Engineer: The target is a transcriptional regulator from Planctomycetota: MLDLDLAVLDGHPEWRQVLLAYNDDIDSVILTDPETADFVARGFRPRIREVDNVPADQMTRVHGKLIAHGLLQVEITGRTGGMLYQLTAIGRRACLRLAGAVEEESLELASA

The starting antibody Fv is: VH: EVQLQQSGPELVKPGASVKVSCKASGYTSTNYIQYWVKQNHGESLEWIAYIYKNYLQEFYNQKFQGKATVTLDKSSSTAFMHLNSLTSEDSAVYYCARQQKHFLFWGQGTLVTVSA VL: QAVVTQESALTTSPGETVTLTCRSSTGAVNEYTYVNWVQEKPDHLFSGLIGVKNTRNPGVPARFSGSLTGDKAVLTITGAQTEDEAIYFCALLYEGQFVFGGGTKLTVL

This is the structural model for those sequences.
Amino acid sequence: MLDLDLAVLDGHPEWRQVLLAYNDDIDSVILTDPETADFVARGFRPRIREVDNVPADQMTRVHGKLIAHGLLQVEITGRTGGMLYQLTAIGRRACLRLAGAVEEESLELASA
Amino acid sequence: EVQLQQSGPELVKPGASVKVSCKASGYTSTNYIQYWVKQNHGESLEWIAYIYKNYLQEFYNQKFQGKATVTLDKSSSTAFMHLNSLTSEDSAVYYCARQQKHFLFWGQGTLVTVSA
Amino acid sequence: QAVVTQESALTTSPGETVTLTCRSSTGAVNEYTYVNWVQEKPDHLFSGLIGVKNTRNPGVPARFSGSLTGDKAVLTITGAQTEDEAIYFCALLYEGQFVFGGGTKLTVL
Repeated sequence: MLDLDLAVLDGHPEWRQVLLAYNDDIDSVILTDPETADFVARGFRPRIREVDNVPADQMTRVHGKLIAHGLLQVEITGRTGGMLYQLTAIGRRACLRLAGAVEEESLELASA
Repeated sequence: EVQLQQSGPELVKPGASVKVSCKASGYTSTNYIQYWVKQNHGESLEWIAYIYKNYLQEFYNQKFQGKATVTLDKSSSTAFMHLNSLTSEDSAVYYCARQQKHFLFWGQGTLVTVSA
Repeated sequence: QAVVTQESALTTSPGETVTLTCRSSTGAVNEYTYVNWVQEKPDHLFSGLIGVKNTRNPGVPARFSGSLTGDKAVLTITGAQTEDEAIYFCALLYEGQFVFGGGTKLTVL
């Protein structure tokens, strides 16, 4: 279980791309439905449908895999569309480790 | 540092259609919002429509519902706006604009002139 | 439908600080309102100045800053320059609609 989080992402670049899209800027989500605004403010959003370098016919399978591996969670609202998505704490930590590794490498080069 | 290059001016007859293109270059983002804006007689601005890329969802200003159709071609990094059934009231400068992260970038505009 | 209100015209002089305001008919502009400021220079040259979270677009001079004051958005030009003579639009995001103000004509004499 512990050794699966980063290894599985390394083997599946499309999983990483979709996961990182859910970690994108919170301000990039425009509130288009006032009745879901509270969920969106808490970090939930409608299912992302388009991610660069991820084939559209893979999107459902990738979402299912991220949920199954505990990286993404879903909330059912009972409205049209019905489902809102958010990174889990584990998913958010995985995104931060990827970004942190890049930032630490850049900082080490600057301070060296 | 996204740059938006729009297609050139259009001179068309009433009843015709026009397709305006907006090609993006520079930094690529996984998420953005593509806007289309009409400038009326060089002063006021009016939004037409936008596409939220991550959701493949278009929103139209009710005033332009049925008049405008917007699409994205991600393979060419080009957005399109199709205007149909043109009248002299559609003569204007049309802009594309892109919200990418916190920044808003503008195209140079496309003059559409509808003349009998 | 929301109406976004700006001053129609303002006059300033080089080196002075000028503020432009942007209000919505639907209520207060606050930290949860997405505000964009856009500059139109002669010959229909539009460029984004201040984006979401009052973030300056790349290449925009530091004399331009955005803020929220009371119930409105404010664009401040600290030390106005003659090249800042332009029309300034604010745009607010309300319920999936990108609503523009009427624009403020800034004259720098």

Analyst: All structures and changes in binding discussed here are predictions, not measurements.

Engineer: Numbering each chain sequentially, the first design changes heavy lysine 53 to histidine, in CDR-H2. What happens?

Analyst: The starting antibody has no reliable pose, so the lysine's contacts are unknown. The substitution is predicted to destabilize the complex. The pose remains uncertain and offers no explanation, and the starting sequence stays as the working design.

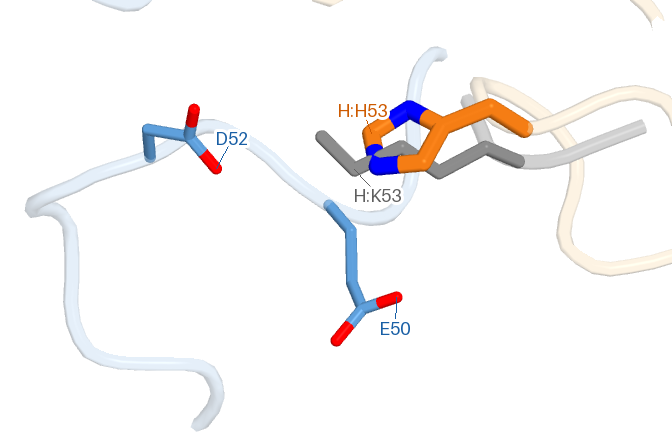
Heavy lysine 53 to histidine, with the old side chain gray, the new one orange, and target Glu50 and Asp52 blue. In every panel, a dashed line is a polar contact in that particular model; some don't hold up in repeat predictions, and the text doesn't count them.

Engineer: What about heavy tyrosine 55 to glutamine, in the same loop?

Analyst: The tyrosine's partners are also unknown. This is predicted to destabilize the complex, again without a trustworthy pose to show why. Tyrosine stays.

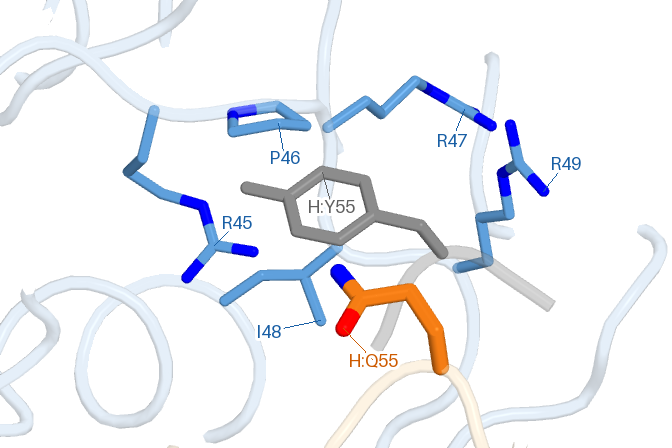
Heavy tyrosine 55 to glutamine, with target Arg45 through Arg49.

Engineer: And heavy asparagine 54 to arginine, between those two?

Analyst: The asparagine has no assignable contacts. Arginine is predicted to stabilize the complex greatly and enters the working design. A confident pose emerges, in which it forms salt bridges with target Asp24 and Asp27, hydrogen-bonds to the Ala21 backbone, and rests against Ala21 and Ile48. Its own backbone pairs with that of target Arg49 and Glu50. A long, positive side chain probably anchors the loop by reaching both aspartates.

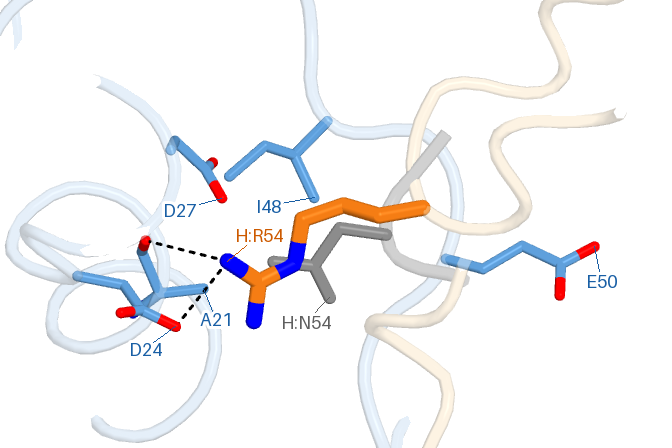
Heavy asparagine 54 to arginine, with target Ala21, Asp24, Asp27, Ile48 and Glu50.

Engineer: How do heavy threonine 28 to arginine and heavy threonine 30 to arginine fare together in CDR-H1?

Analyst: Heavy Thr28 only grazes target Asp52, while heavy Thr30 lies against Glu50, Val51 and Asp52 and hydrogen-bonds to Asp52. The pair is predicted to destabilize the complex severely and is dropped. No reliable pose remains. Despite the acidic neighbors, arginine may be too large to replace threonine's close hydrogen bonding, though neither substitution is tested alone.

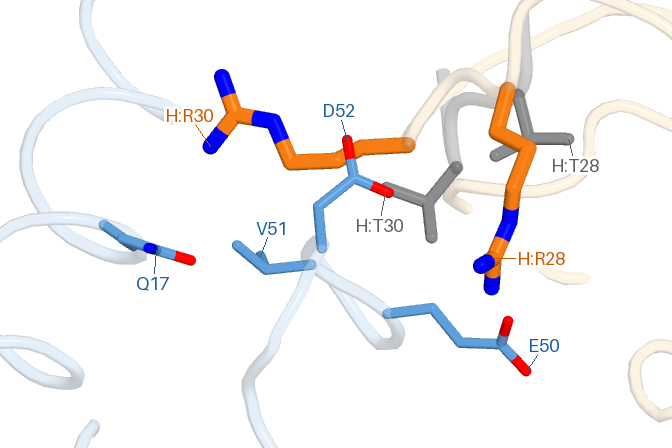
Heavy threonines 28 and 30 to arginine, overlaid on the earlier design's pose, with target Gln17, Glu50, Val51 and Asp52.

Engineer: In CDR-L1, what comes of light tyrosine 32 to leucine with light tyrosine 34 to asparagine?

Analyst: Light Tyr32 brushes target Val29, and light Tyr34 sits against Ile30. Together the substitutions are predicted to stabilize the complex, and both carry forward. The leucine still only brushes Val29, the asparagine packs against it, and heavy Phe59 gains contact with target Asp33. Smaller side chains may let the antibody settle better against this helix, but their separate contributions are unknown.

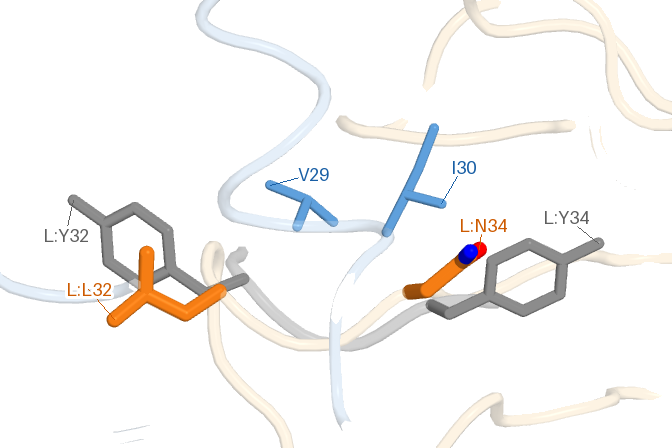
Light tyrosine 32 to leucine and tyrosine 34 to asparagine, with target Val29 and Ile30.

Engineer: Suppose we then change light asparagine 34 to methionine?

Analyst: The asparagine rests on target Val29. Replacing it is predicted to destabilize the complex, so it stays. Methionine also meets Val29, and light Lys53 gains a salt bridge with target Asp25, but heavy Phe59 loses target Asp33. The longer side chain may alter how the antibody sits.

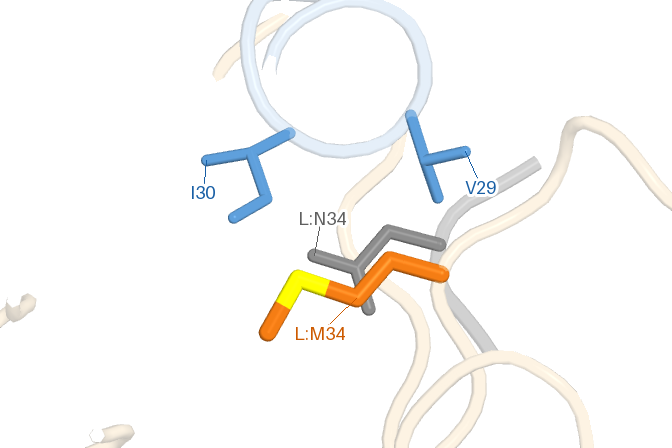
Light asparagine 34 to methionine, with target Val29 and Ile30.

Engineer: What about heavy arginine 54 to asparagine, together with light asparagine 34 to glutamine?

Analyst: The arginine bridges target Asp24 and Asp27, and light Asn34 contacts Val29. This design is predicted to destabilize the complex greatly and is set aside. Heavy Asn54 keeps the backbone pairing and Ile48 contact but has no salt bridges, while the glutamine finds no steady partner. The pose shifts, creating some contacts elsewhere but costing heavy Thr30 hydrogen bonds to target Asp52. Losing the charge is a likely cause, although the glutamine may contribute.

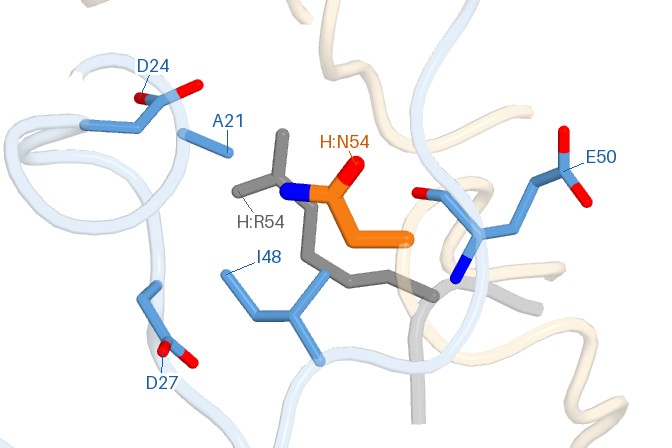
Heavy arginine 54 to asparagine, with target Ala21, Asp24, Asp27, Ile48 and Glu50.

Engineer: And heavy tyrosine 55 to arginine with light leucine 32 to asparagine?

Analyst: Heavy Tyr55 hydrogen-bonds to target Asp27 and nestles against Leu31 and the loop from Arg45 to Ile48. Light Leu32 just reaches Val29. A large destabilization is predicted, leaving no dependable pose, and neither substitution is kept. Arginine may be a poor replacement for a ring lying among hydrophobic residues and target arginines, though its effect is not isolated.

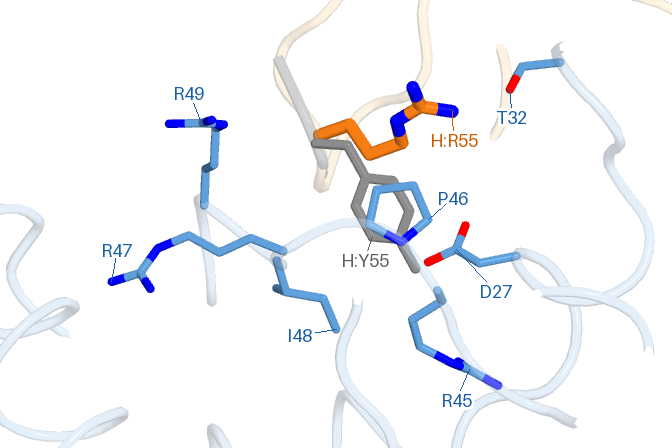
Heavy tyrosine 55 to arginine, with target Asp27, Thr32 and Arg45 through Arg49.

Engineer: What follows from heavy asparagine 31 to glutamine in CDR-H1 and light tyrosine 94 to tryptophan in CDR-L3?

Analyst: Heavy Asn31 hydrogen-bonds to target Asp24 and Asp27, while light Tyr94 skims Thr32. The combination is predicted to destabilize the complex, so the working design stands. Glutamine only grazes Asp24, and tryptophan adds no contact. Light Gly96 loses its hydrogen bonds to target Thr32, and heavy Phe59 leaves Asp33. Either larger side chain could be upsetting the spacing these contacts need.

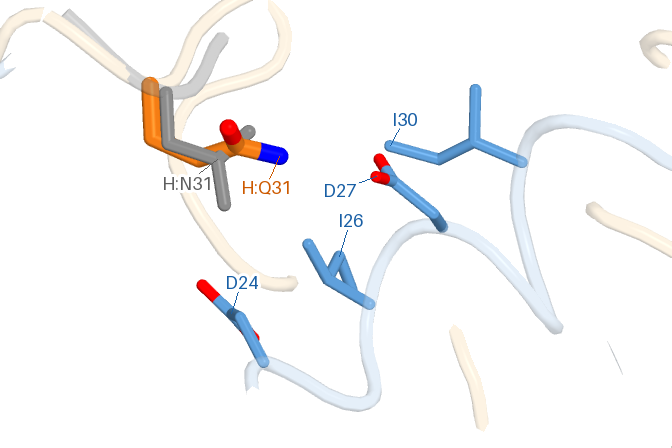
Heavy asparagine 31 to glutamine, with target Asp24, Ile26, Asp27 and Ile30.

Engineer: How about heavy tyrosine 55 to glycine with light glycine 96 to serine?

Analyst: The tyrosine lies between the target's helix and loop, and light Gly96 bonds through its backbone to target Thr32. These substitutions are predicted to destabilize the complex sharply and are discarded. The antibody can no longer be placed reliably. Removing the ring probably leaves a gap, and serine may disfavor a backbone shape that glycine allows. Either could account for the result.

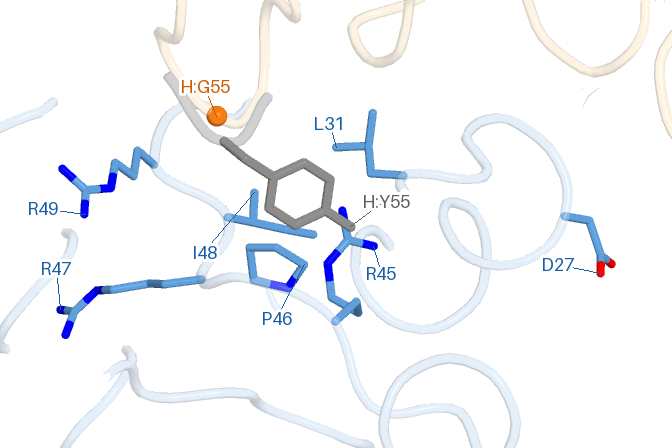
Heavy tyrosine 55 to glycine, with target Asp27, Leu31 and Arg45 through Arg49.

Engineer: What does heavy arginine 54 to glutamine do alone?

Analyst: The arginine engages target Ala21, Asp24 and Asp27. Glutamine is predicted to destabilize the complex greatly, so arginine remains. The backbone pairing and Ile48 contact survive, but the salt bridges go, the pose moves, and heavy Asn31 and Tyr52 lose their hydrogen bonds to target Asp27. A neutral polar side chain apparently cannot replace arginine's charge and reach.

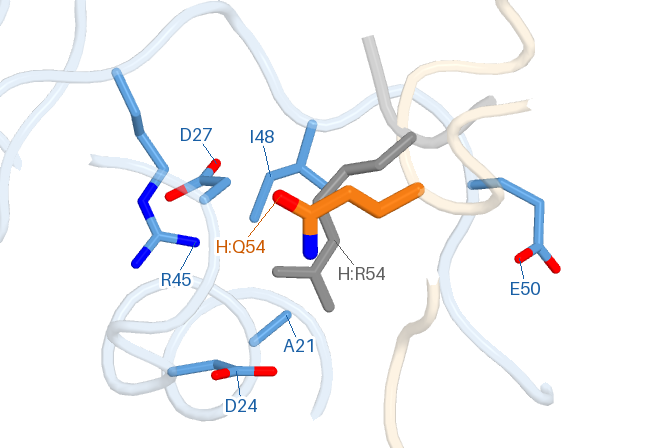
Heavy arginine 54 to glutamine, with target Ala21, Asp24, Asp27, Arg45, Ile48 and Glu50.

Engineer: And heavy tyrosine 52 to arginine in CDR-H2, with light glutamate 95 to asparagine in CDR-L3?

Analyst: Heavy Tyr52 hydrogen-bonds to target Asp27 and touches Ile30 and Leu31, while light Glu95 lies against Pro34. The pair is predicted to stabilize the complex and joins the working design. Arginine keeps the Leu31 contact and forms a salt bridge with target Asp33, and asparagine still meets Pro34. Adding a positive charge and removing a negative one plausibly both suit this acidic surface, so neither gets sole credit.

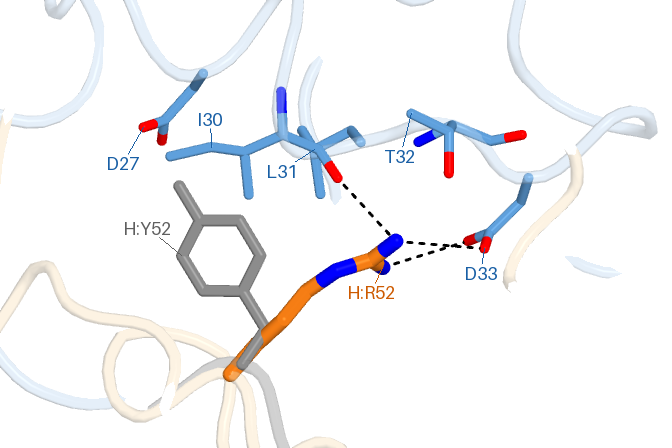
Heavy tyrosine 52 to arginine, with target Asp27 and Ile30 through Asp33.

Engineer: What about light glutamate 31 to arginine in CDR-L1, plus light asparagine 95 to threonine?

Analyst: Light Glu31 has only a glancing contact with target Val29, and light Asn95 rests on Pro34. The design is predicted to destabilize the complex and is not adopted. Arginine gains no salt bridge, and threonine merely brushes Thr32 and Pro34. Light Gly96 and heavy Thr30 also lose some hydrogen bonding. Looser packing may be responsible, with no partner for the new charge to compensate.

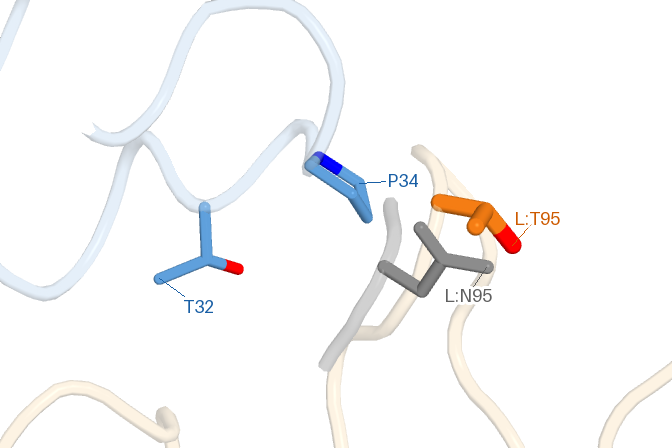
Light asparagine 95 to threonine, with target Thr32 and Pro34.

Engineer: How does heavy arginine 54 to threonine fare?

Analyst: In the working design, that arginine still bridges target Asp24 and Asp27. Threonine is predicted to destabilize the complex severely and is rejected. The pose becomes uncertain. As with asparagine and glutamine, a shorter, uncharged side chain probably cannot hold the two aspartates.

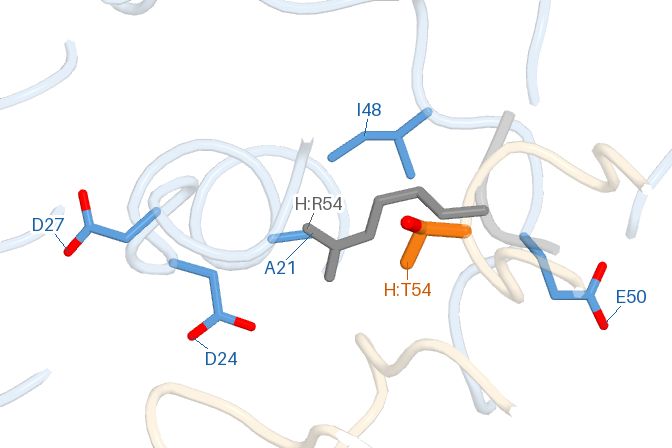
Heavy arginine 54 to threonine, with target Ala21, Asp24, Asp27, Ile48 and Glu50.

Engineer: What happens with heavy glutamine 57 to tyrosine in CDR-H2 and light lysine 53 to phenylalanine in CDR-L2?

Analyst: Heavy Gln57 hardly reaches target Pro46, and light Lys53 only skims Asp25. The prediction is a large destabilization, so both stay as they are. Tyrosine hydrogen-bonds to target Asp33, and phenylalanine covers Ile26 and Val29. However, heavy Arg52 loses its salt bridge to Asp33, and light Gly96 its hydrogen bond to Thr32. The new contacts seem to displace more valuable ones, though the blame cannot be divided.

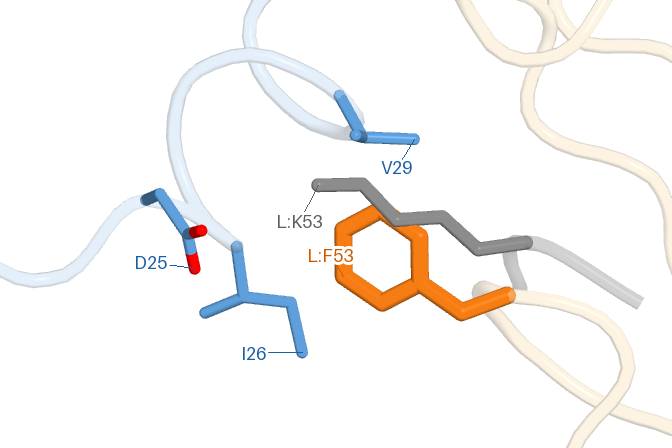
Light lysine 53 to phenylalanine, with target Asp25, Ile26 and Val29.

Engineer: And heavy histidine 102 to tyrosine in CDR-H3, with light asparagine 95 to tyrosine?

Analyst: The histidine sits against target Ile26, and the asparagine against Pro34. Predicted stability is essentially unchanged, and the working design is retained. Each tyrosine keeps the same partner, while light Leu93 and Gly96 lose contacts with target Thr32. The larger rings appear tolerated, although opposing effects could be canceling.

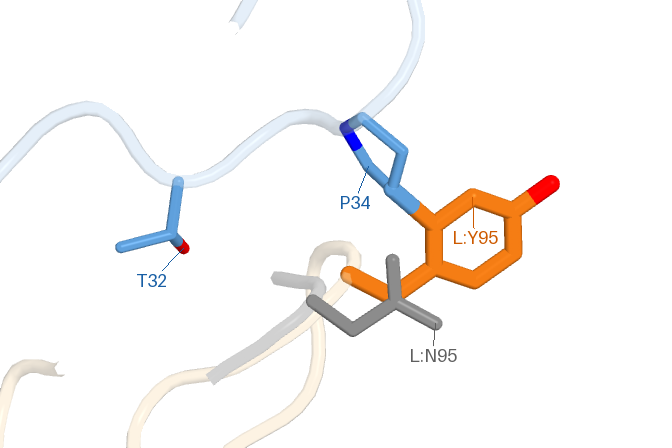
Light asparagine 95 to tyrosine, with target Thr32 and Pro34.

Engineer: Which design is best overall?

Analyst: It combines heavy tyrosine 52 to arginine and asparagine 54 to arginine with light tyrosine 32 to leucine, tyrosine 34 to asparagine and glutamate 95 to asparagine. Together these are predicted to stabilize the complex greatly relative to the start, with a confidently modelled interface. Its sequence is: VH: EVQLQQSGPELVKPGASVKVSCKASGYTSTNYIQYWVKQNHGESLEWIAYIRKRYLQEFYNQKFQGKATVTLDKSSSTAFMHLNSLTSEDSAVYYCARQQKHFLFWGQGTLVTVSA VL: QAVVTQESALTTSPGETVTLTCRSSTGAVNELTNVNWVQEKPDHLFSGLIGVKNTRNPGVPARFSGSLTGDKAVLTITGAQTEDEAIYFCALLYNGQFVFGGGTKLTVL

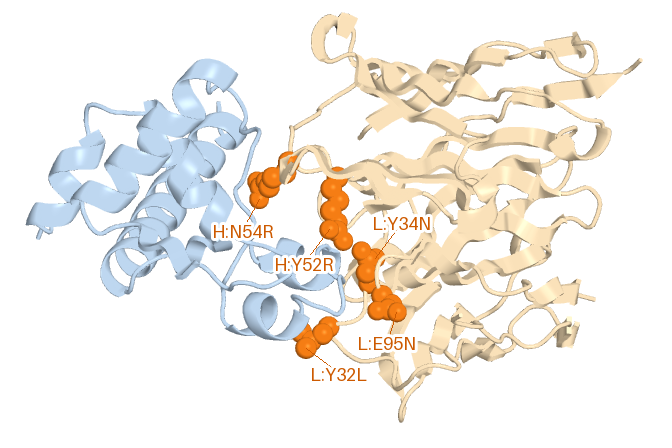
The whole final complex, with the target pale blue, the antibody pale orange, and side chains that differ from the start as orange spheres.

Engineer: So what does this target want from a binder?

Analyst: The predictions favor positive charge placed where it reaches the target's acidic side chains, chiefly from CDR-H2. The clearest case is heavy Arg54, at target Asp24 and Asp27. Heavy Arg52 pairs with Asp33 and heavy Lys53 with Glu50, while the ring of heavy Tyr55 fits between helix and loop.

Around that core, they favor short polar residues, with heavy Thr30 bonding to target Asp52 and heavy Asn31 to Asp24 and Asp27. On the light chain, compact Asn34 and Asn95 meet target Val29 and Pro34, and the Gly96 backbone holds Thr32.

They argue against shorter, neutral residues at heavy 54 and against removing the ring at heavy 55. Designs adding arginines at heavy 28 and 30 or light 31 also fare worse, so positive charge alone is not enough. Extra bulk is best avoided wherever it is predicted to cost existing salt bridges and hydrogen bonds.